The binder covers a patch of a D-stereospecific aminopeptidase from Bacillota where helices meet loops, with aromatic and proline side chains lying among charged ones. It is an 83-residue minibinder that approaches this surface with its first and fourth helices.

Target sequence: MKVFISADIEGTAVTATREGCRPGEFEYERSRKEMTAEVVAAAEGARAAGAELVVVKDAHGPGLNILPEELPEYVQLIRSWSGSPEMMVEGLDSSFDAAFFVGYHNAAGEGGNALSHTINGGVVHRITVNGQPASEFLIYSWMAAWYGVPSVLLTGDKTLCEVGAELHPSLVTVPVKDDVGGRSQGLSPVLAHRRIREGAERAVKQDLSAARITLPEHFRVELTYKSHRDAYTKGFYPGAERVDAMTLAYETGDWYEANRFLLFAI

Starting binder: MSEEEEKERKDEFLDLAGRVLVFLRYGGEYASEEAFEEFRESSREHFRKLDGIDDEELEDILDDMEEEDADEIIARLFRLFQR

All structures and outcomes here are computed, and none is measured. Each candidate makes substitutions in the parent sequence, meaning the best binder so far.

Do G18Q, V22Y and F78I improve the modelled fit to the target? In the parent sequence, G18 grazes target G83 and F264, V22 rests on the target's W81–G83 loop, and F78 sits against target F236, Y237, P238 and F264.

Prediction: No, binding is expected to worsen greatly, and the parent sequence stays. No reliable bound arrangement emerges. Larger side chains at 18 and 22 may crowd the loop, but their effect cannot be separated from that of F78I.

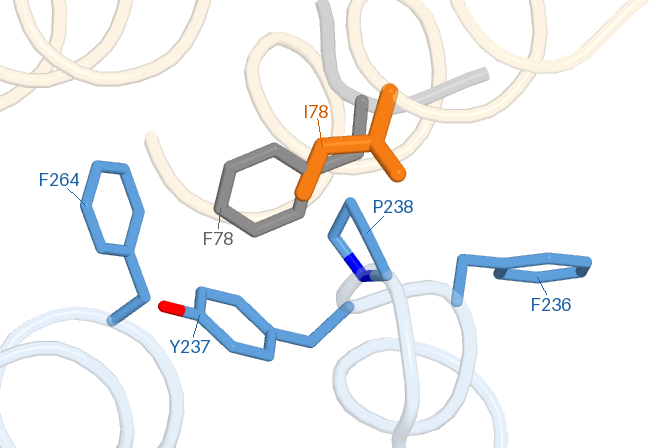
F78I beside target F236, Y237, P238 and F264, with the old side chain gray, the new one orange and target residues blue. Only one of the repeated predictions is pictured each time, with dashes for its possible hydrogen bonds; the text follows the consensus of the predictions, so the two can differ.

Does the Y26W candidate retain less predicted affinity than the parent sequence? Y26, on the binder's first helix, lies against target P62 and W81.

Prediction: No, computed affinity is about the same, and the substitution is not kept. Tryptophan holds both contacts and also reaches target G61, so either aromatic ring seems adequate here.

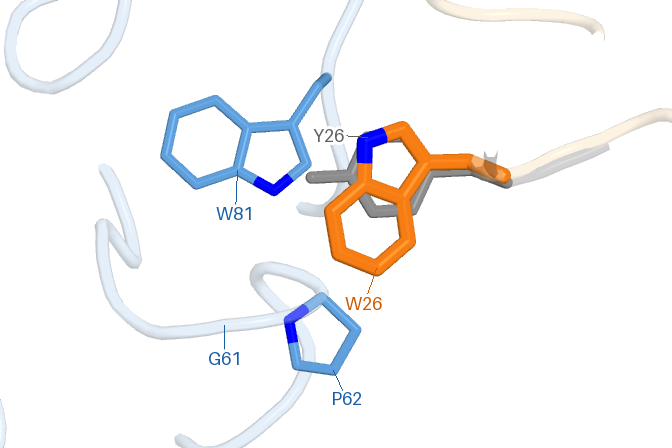
Y26W beside target G61, P62 and W81.

Is predicted binding diminished by V22L, Y26V and F78L? Binder V22 and Y26 both touch target W81, while F78, on the fourth helix, meets target F236–P238 and F264.

Prediction: Yes, modelled binding is greatly diminished, and the candidate is dropped. It cannot be placed on the target with confidence. Losing two aromatic rings plausibly removes packing surface, and leucine may be too long at 22.

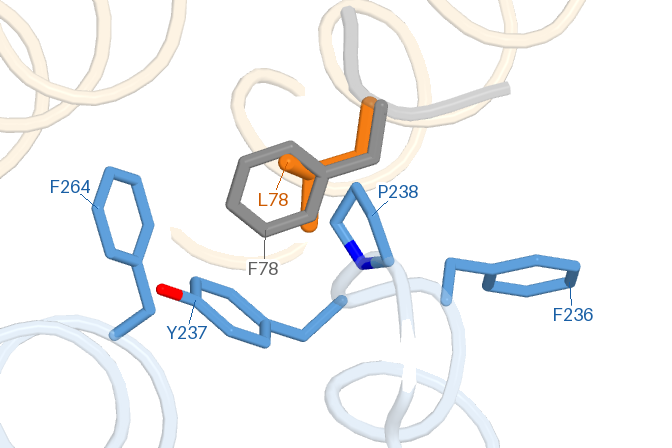
F78L beside target F236, Y237, P238 and F264.

Is predicted binding better after G27H, or not? G27, on the binder's first helix, makes no lasting contact with the target.

Prediction: Better, yes, as computed, and G27H enters the parent sequence. Histidine brushes target S80 and W81. Such light contact hardly explains the gain; replacing flexible glycine may also steady the helix.

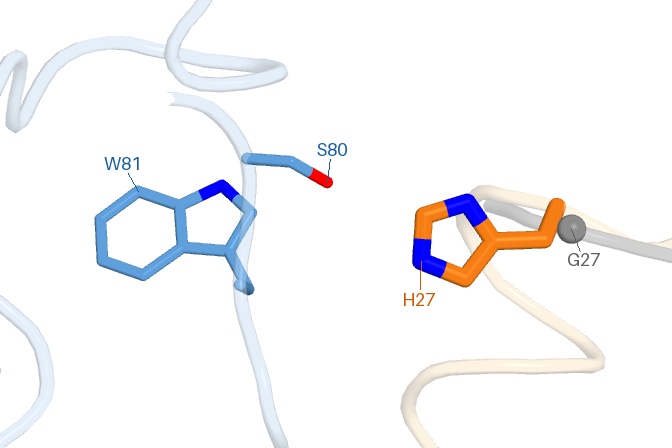
G27H beside target S80 and W81.

Do K7E, Y26N and R79E make a stronger predicted binder, a weaker one, or no change? Binder K7 forms a salt bridge with target E257, Y26 covers target P62 and W81, and R79 leans on target F236.

Prediction: A much weaker binder in the model, so the parent sequence stands. E7 loses the bridge, N26 only skims target W81, and binder D11 loses its bridge to target R260, though E79 still meets target F236. Lost ring packing and lost charge pairing could both contribute.

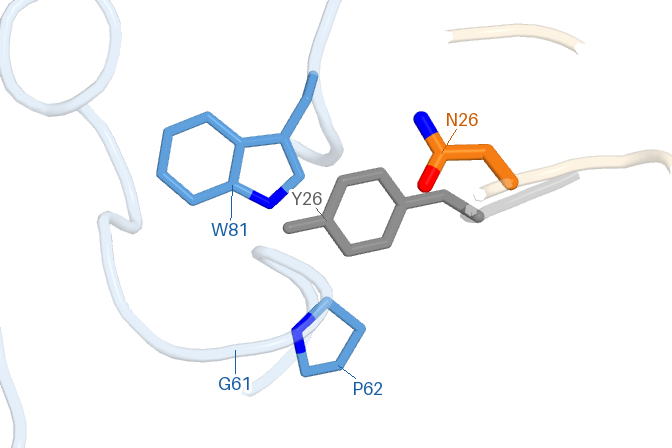
Y26N beside target G61, P62 and W81.

Do K10R, G18A and Y26W improve modelled complementarity? Binder K10 lightly touches target P238 and Y250, G18 grazes target G83, L263 and F264, and Y26 rests on target P62 and W81.

Prediction: Yes, computed binding improves, and all three are carried forward. R10 hydrogen-bonds to target Y250 and the P238 backbone and forms a salt bridge with target E257, although it nears the target's positive R260. A18 keeps its light contacts, W26 adds target G61, and binder K7 and D11 lose their bridges. Since Y26W alone made little difference earlier, arginine's polar contacts or alanine's preference for helices are likelier explanations.

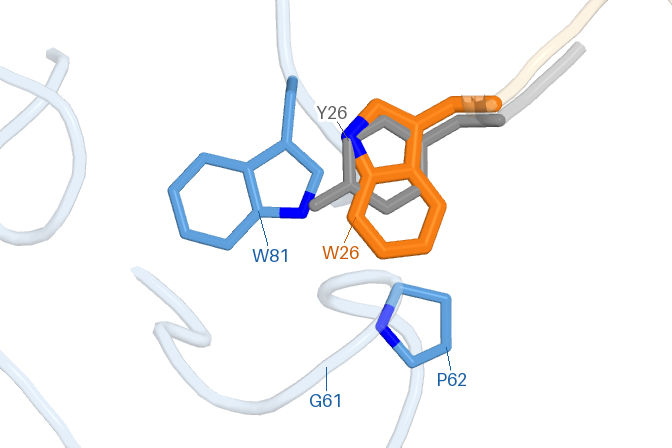
Y26W among target G61, P62 and W81.

Does a candidate with R25F, E72N and F78Y retain less predicted affinity? Binder R25 lies near the like charge of target K234, E72 hydrogen-bonds to target T233, and F78 occupies the hydrophobic patch of target F236–P238 and F264.

Prediction: Yes, far less is expected, and the candidate is set aside. Its position on the target is uncertain. Tyrosine's hydroxyl may be hard to accommodate at 78, but either accompanying substitution could be responsible.

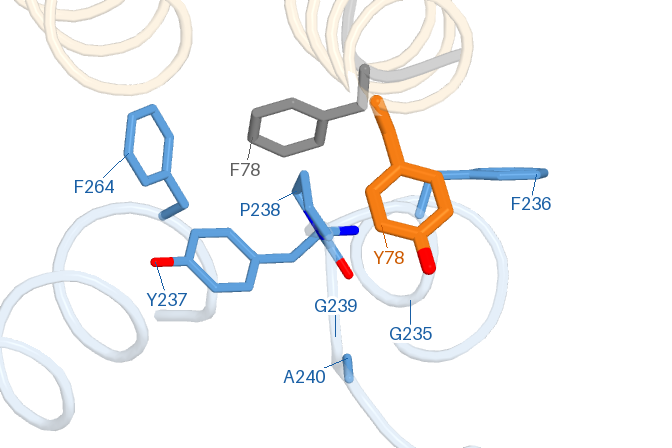
F78Y laid onto the earlier design's pose, beside target G235–A240 and F264.

Is modelled binding diminished by F78W alone? The binder's phenylalanine nestles against target F236, Y237, P238 and F264.

Prediction: Yes, predicted binding falls sharply, so F78 stays. Tryptophan touches the same residues, but binder L14 loses contact with target P238, and binder D71 comes near the like charge of target D230. The larger ring probably fits only by shifting the binder, which suggests a size limit here.

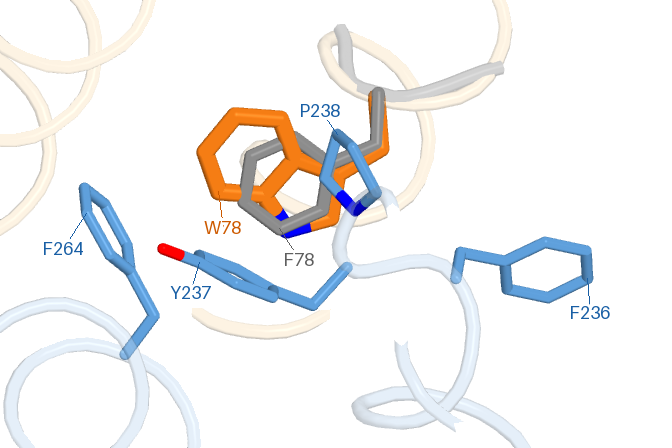
F78W beside target F236, Y237, P238 and F264.

Is predicted binding better after A18E, V22L and F78L, or not? Binder A18 grazes target G83, L263 and F264, V22 lies on the target's W81–G83 loop, and F78 fills the hydrophobic patch.

Prediction: Not better. Computed binding is far worse, and nothing is kept. No dependable complex is found. Glutamate would put a charge beside nonpolar side chains, though V22L and F78L also appeared together in an earlier poor candidate.

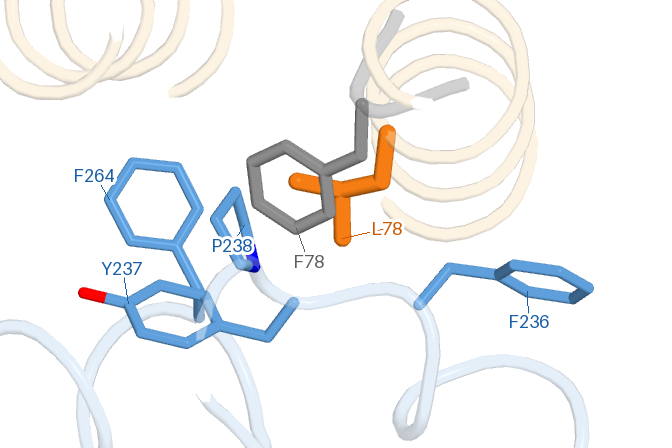
F78L among target F236, Y237, P238 and F264.

Where do V22T, F78M and R79Q belong: stronger predicted binder, weaker, or no change? Binder V22 contacts target W81, S82 and G83, F78 covers the hydrophobic patch, and R79 rests on target F236.

Prediction: A stronger binder in the model, and the new parent sequence. Each new side chain keeps its predecessor's partners, while binder L14 and L21 lose contact with target P238 and L263, respectively. The contacts do not explain the gain. Flexible methionine may settle more easily, or threonine, shaped like valine but polar, may suit the loop.

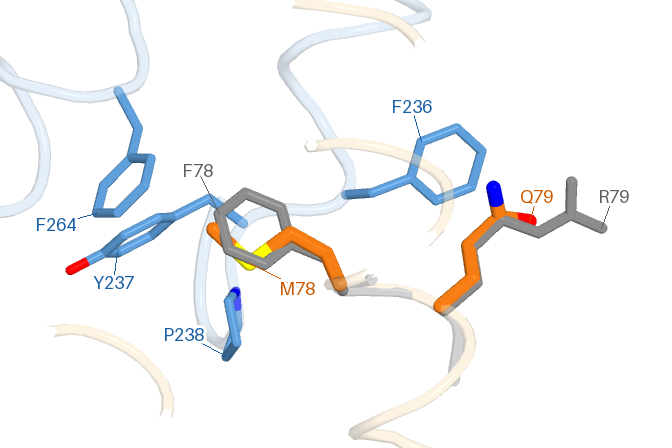
F78M and R79Q beside target F236, Y237, P238 and F264.

Do W26I, D71Q and M78V improve the computed fit? Binder W26 spans target G61, P62 and W81, D71 forms a salt bridge with target K234, and M78 reaches across the hydrophobic patch.

Prediction: No, modelled binding worsens greatly, and the parent sequence stays. I26 touches only target W81, V78 only target P238, and Q71 meets target K234 without charge pairing. Several hydrogen bonds disappear, although binder K7 and D11 regain their bridges. The smaller side chains probably leave both nonpolar surfaces poorly covered.

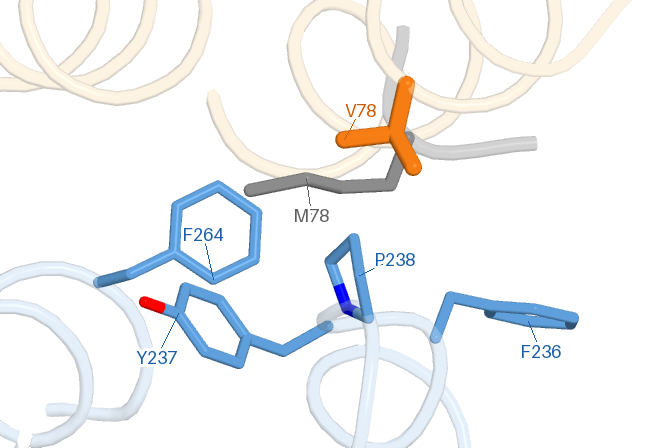
M78V beside target F236, Y237, P238 and F264.

Does a candidate with R10K, A18G and W26E retain less predicted affinity? Binder R10 engages target Y250 and E257, A18 now sits against target F264, and W26 covers target G61, P62 and W81.

Prediction: Yes, it is expected to retain less and is not adopted. K10 and G18 make only glancing contacts, and E26 keeps just target W81. Binder K7 and D11 regain salt bridges, but D15 loses its own and H27 loses a hydrogen bond to the target's W81 backbone. This fits a role for R10 or A18, though losing the ring at 26 could also explain it.

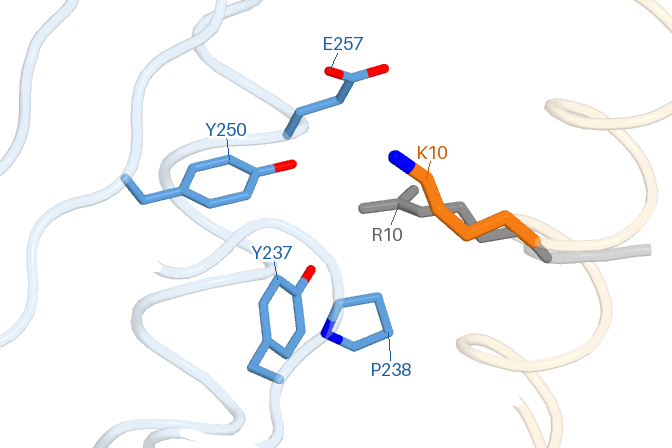
R10K beside target Y237, P238, Y250 and E257.

Is predicted binding diminished in the D11N candidate? Binder D11 sits close to another negative charge, target E257.

Prediction: No, computed binding is essentially unchanged, and D11 stays. Asparagine hydrogen-bonds to target R260 and lies against it, while binder K7 regains its bridge to target E257 and L14 reaches target F264. These additions bring no clear benefit, suggesting that position 11 tolerates either side chain.

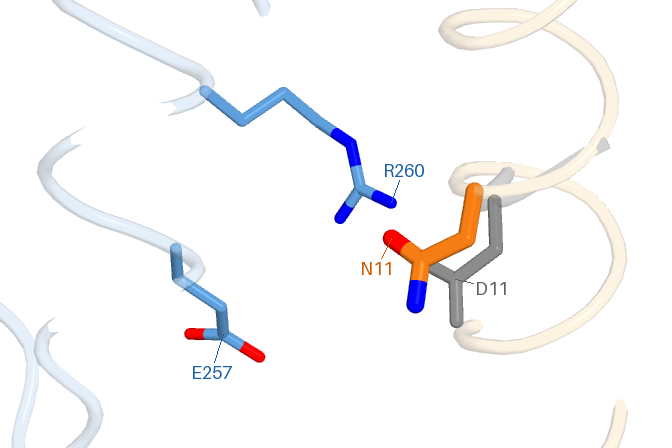
D11N beside target E257 and R260.

Is modelled binding better after H27F, M78F and Q82L, or not? Binder H27 and Q82 hydrogen-bond to the target backbone at W81 and F236, respectively, and M78 lies in the hydrophobic patch.

Prediction: No, predicted binding is worse, and the candidate is dropped. F27 only brushes target S80 and W81, L82 keeps a contact with target P238, and F78 has the same partners as methionine. Nonpolar side chains cannot supply those hydrogen bonds, a plausible cost, though the return to F78 may contribute.

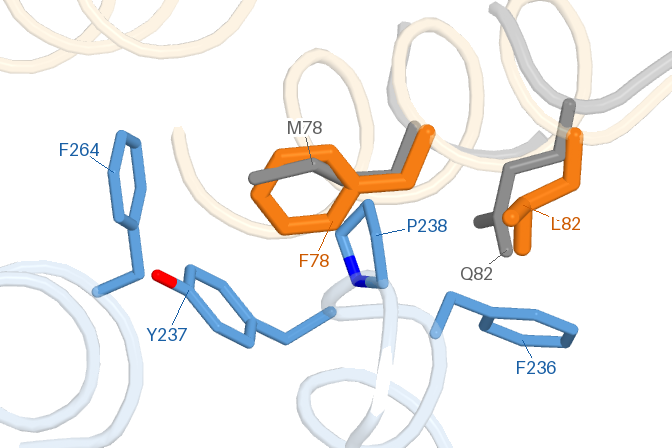
M78F and Q82L beside target F236, Y237, P238 and F264.

How do A17I, T22Q and Q79Y sort: stronger predicted binder, weaker, or no change? Binder A17 touches target F264, T22 the target's W81–G83 loop, and Q79 target F236.

Prediction: A far weaker binder as computed, leaving the parent sequence in place. No trustworthy placement emerges. All three side chains grow, so crowding is a reasonable guess, especially at 17 and 22, where short ones already reach the target.

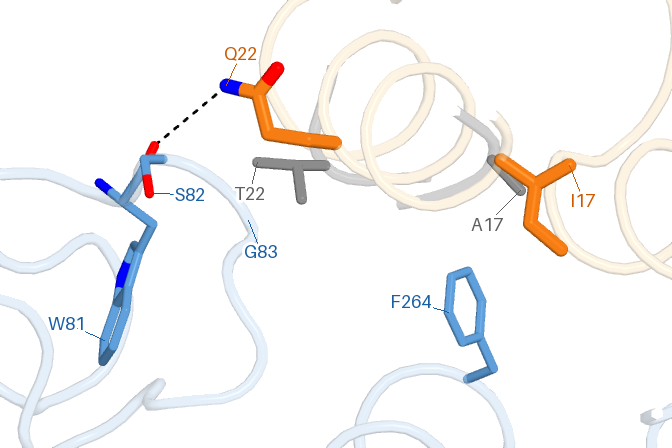
T22Q and A17I beside target W81, S82, G83 and F264.

Do D11L, D15P and M78Q improve predicted complementarity? Binder D11 lies near target E257, D15 forms a salt bridge with target R260, and M78 contacts the hydrophobic patch.

Prediction: No, binding is expected to worsen greatly, and none is kept. The bound arrangement is uncertain. Proline cannot form the bridge and may distort the first helix, while glutamine would bring a polar amide to a nonpolar surface.

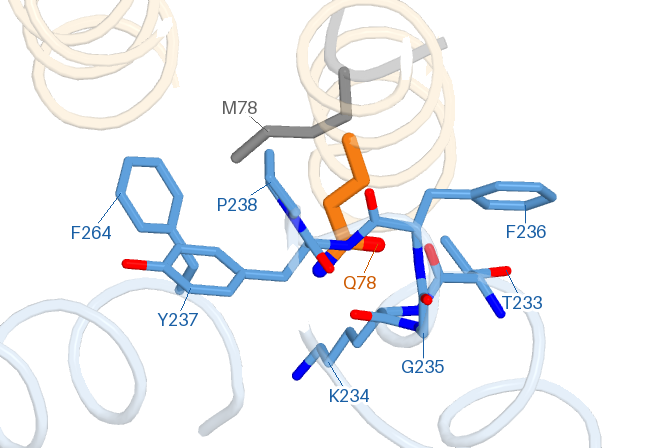
M78Q laid onto the earlier design's pose, beside target T233–P238 and F264.

The best design carries K10R, G18A, V22T, Y26W, G27H, F78M and R79Q. It is predicted to bind far better than the starting binder, with a confidently modelled interface.

Final binder: MSEEEEKERRDEFLDLAARVLTFLRWHGEYASEEAFEEFRESSREHFRKLDGIDDEELEDILDDMEEEDADEIIARLMQLFQR

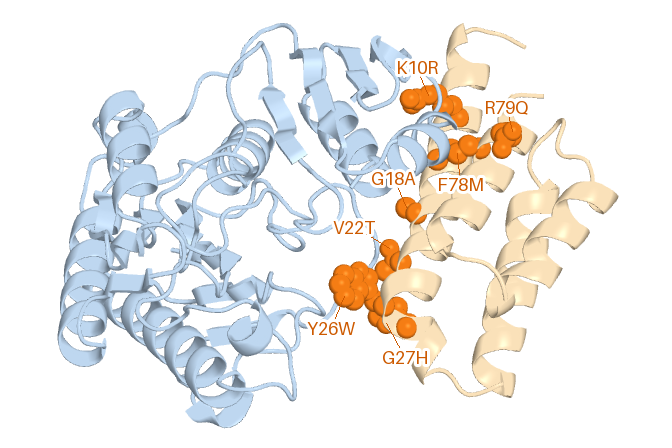
The whole final complex, with the target pale blue, the binder pale orange and side chains that differ from the start as orange spheres.

The predictions favor a binder that covers two largely nonpolar areas without overfilling them. Against target F236, Y237, P238 and F264, binder position 78 suits methionine, with phenylalanine also workable. Against target P62 and W81, position 26 suits tryptophan or tyrosine. Compact binder residues lie between these areas: alanine at 17 and 18 and threonine or valine at 22, while L14, L21 and I74 add hydrophobic packing.

Around this core, the favored design pairs binder R10 with target Y250 and E257, D15 with target R260, and D71 with target K234. Binder H27 and Q82 hydrogen-bond to the target backbone, and G27H is the only substitution with a predicted gain on its own.

The predictions argue most directly against tryptophan at 78. They also disfavor branched or polar residues there, nonaromatic residues at 26, larger side chains at 17, 18 and 22, and proline at 15, though these lessons are less certain because each comes from substitutions made together.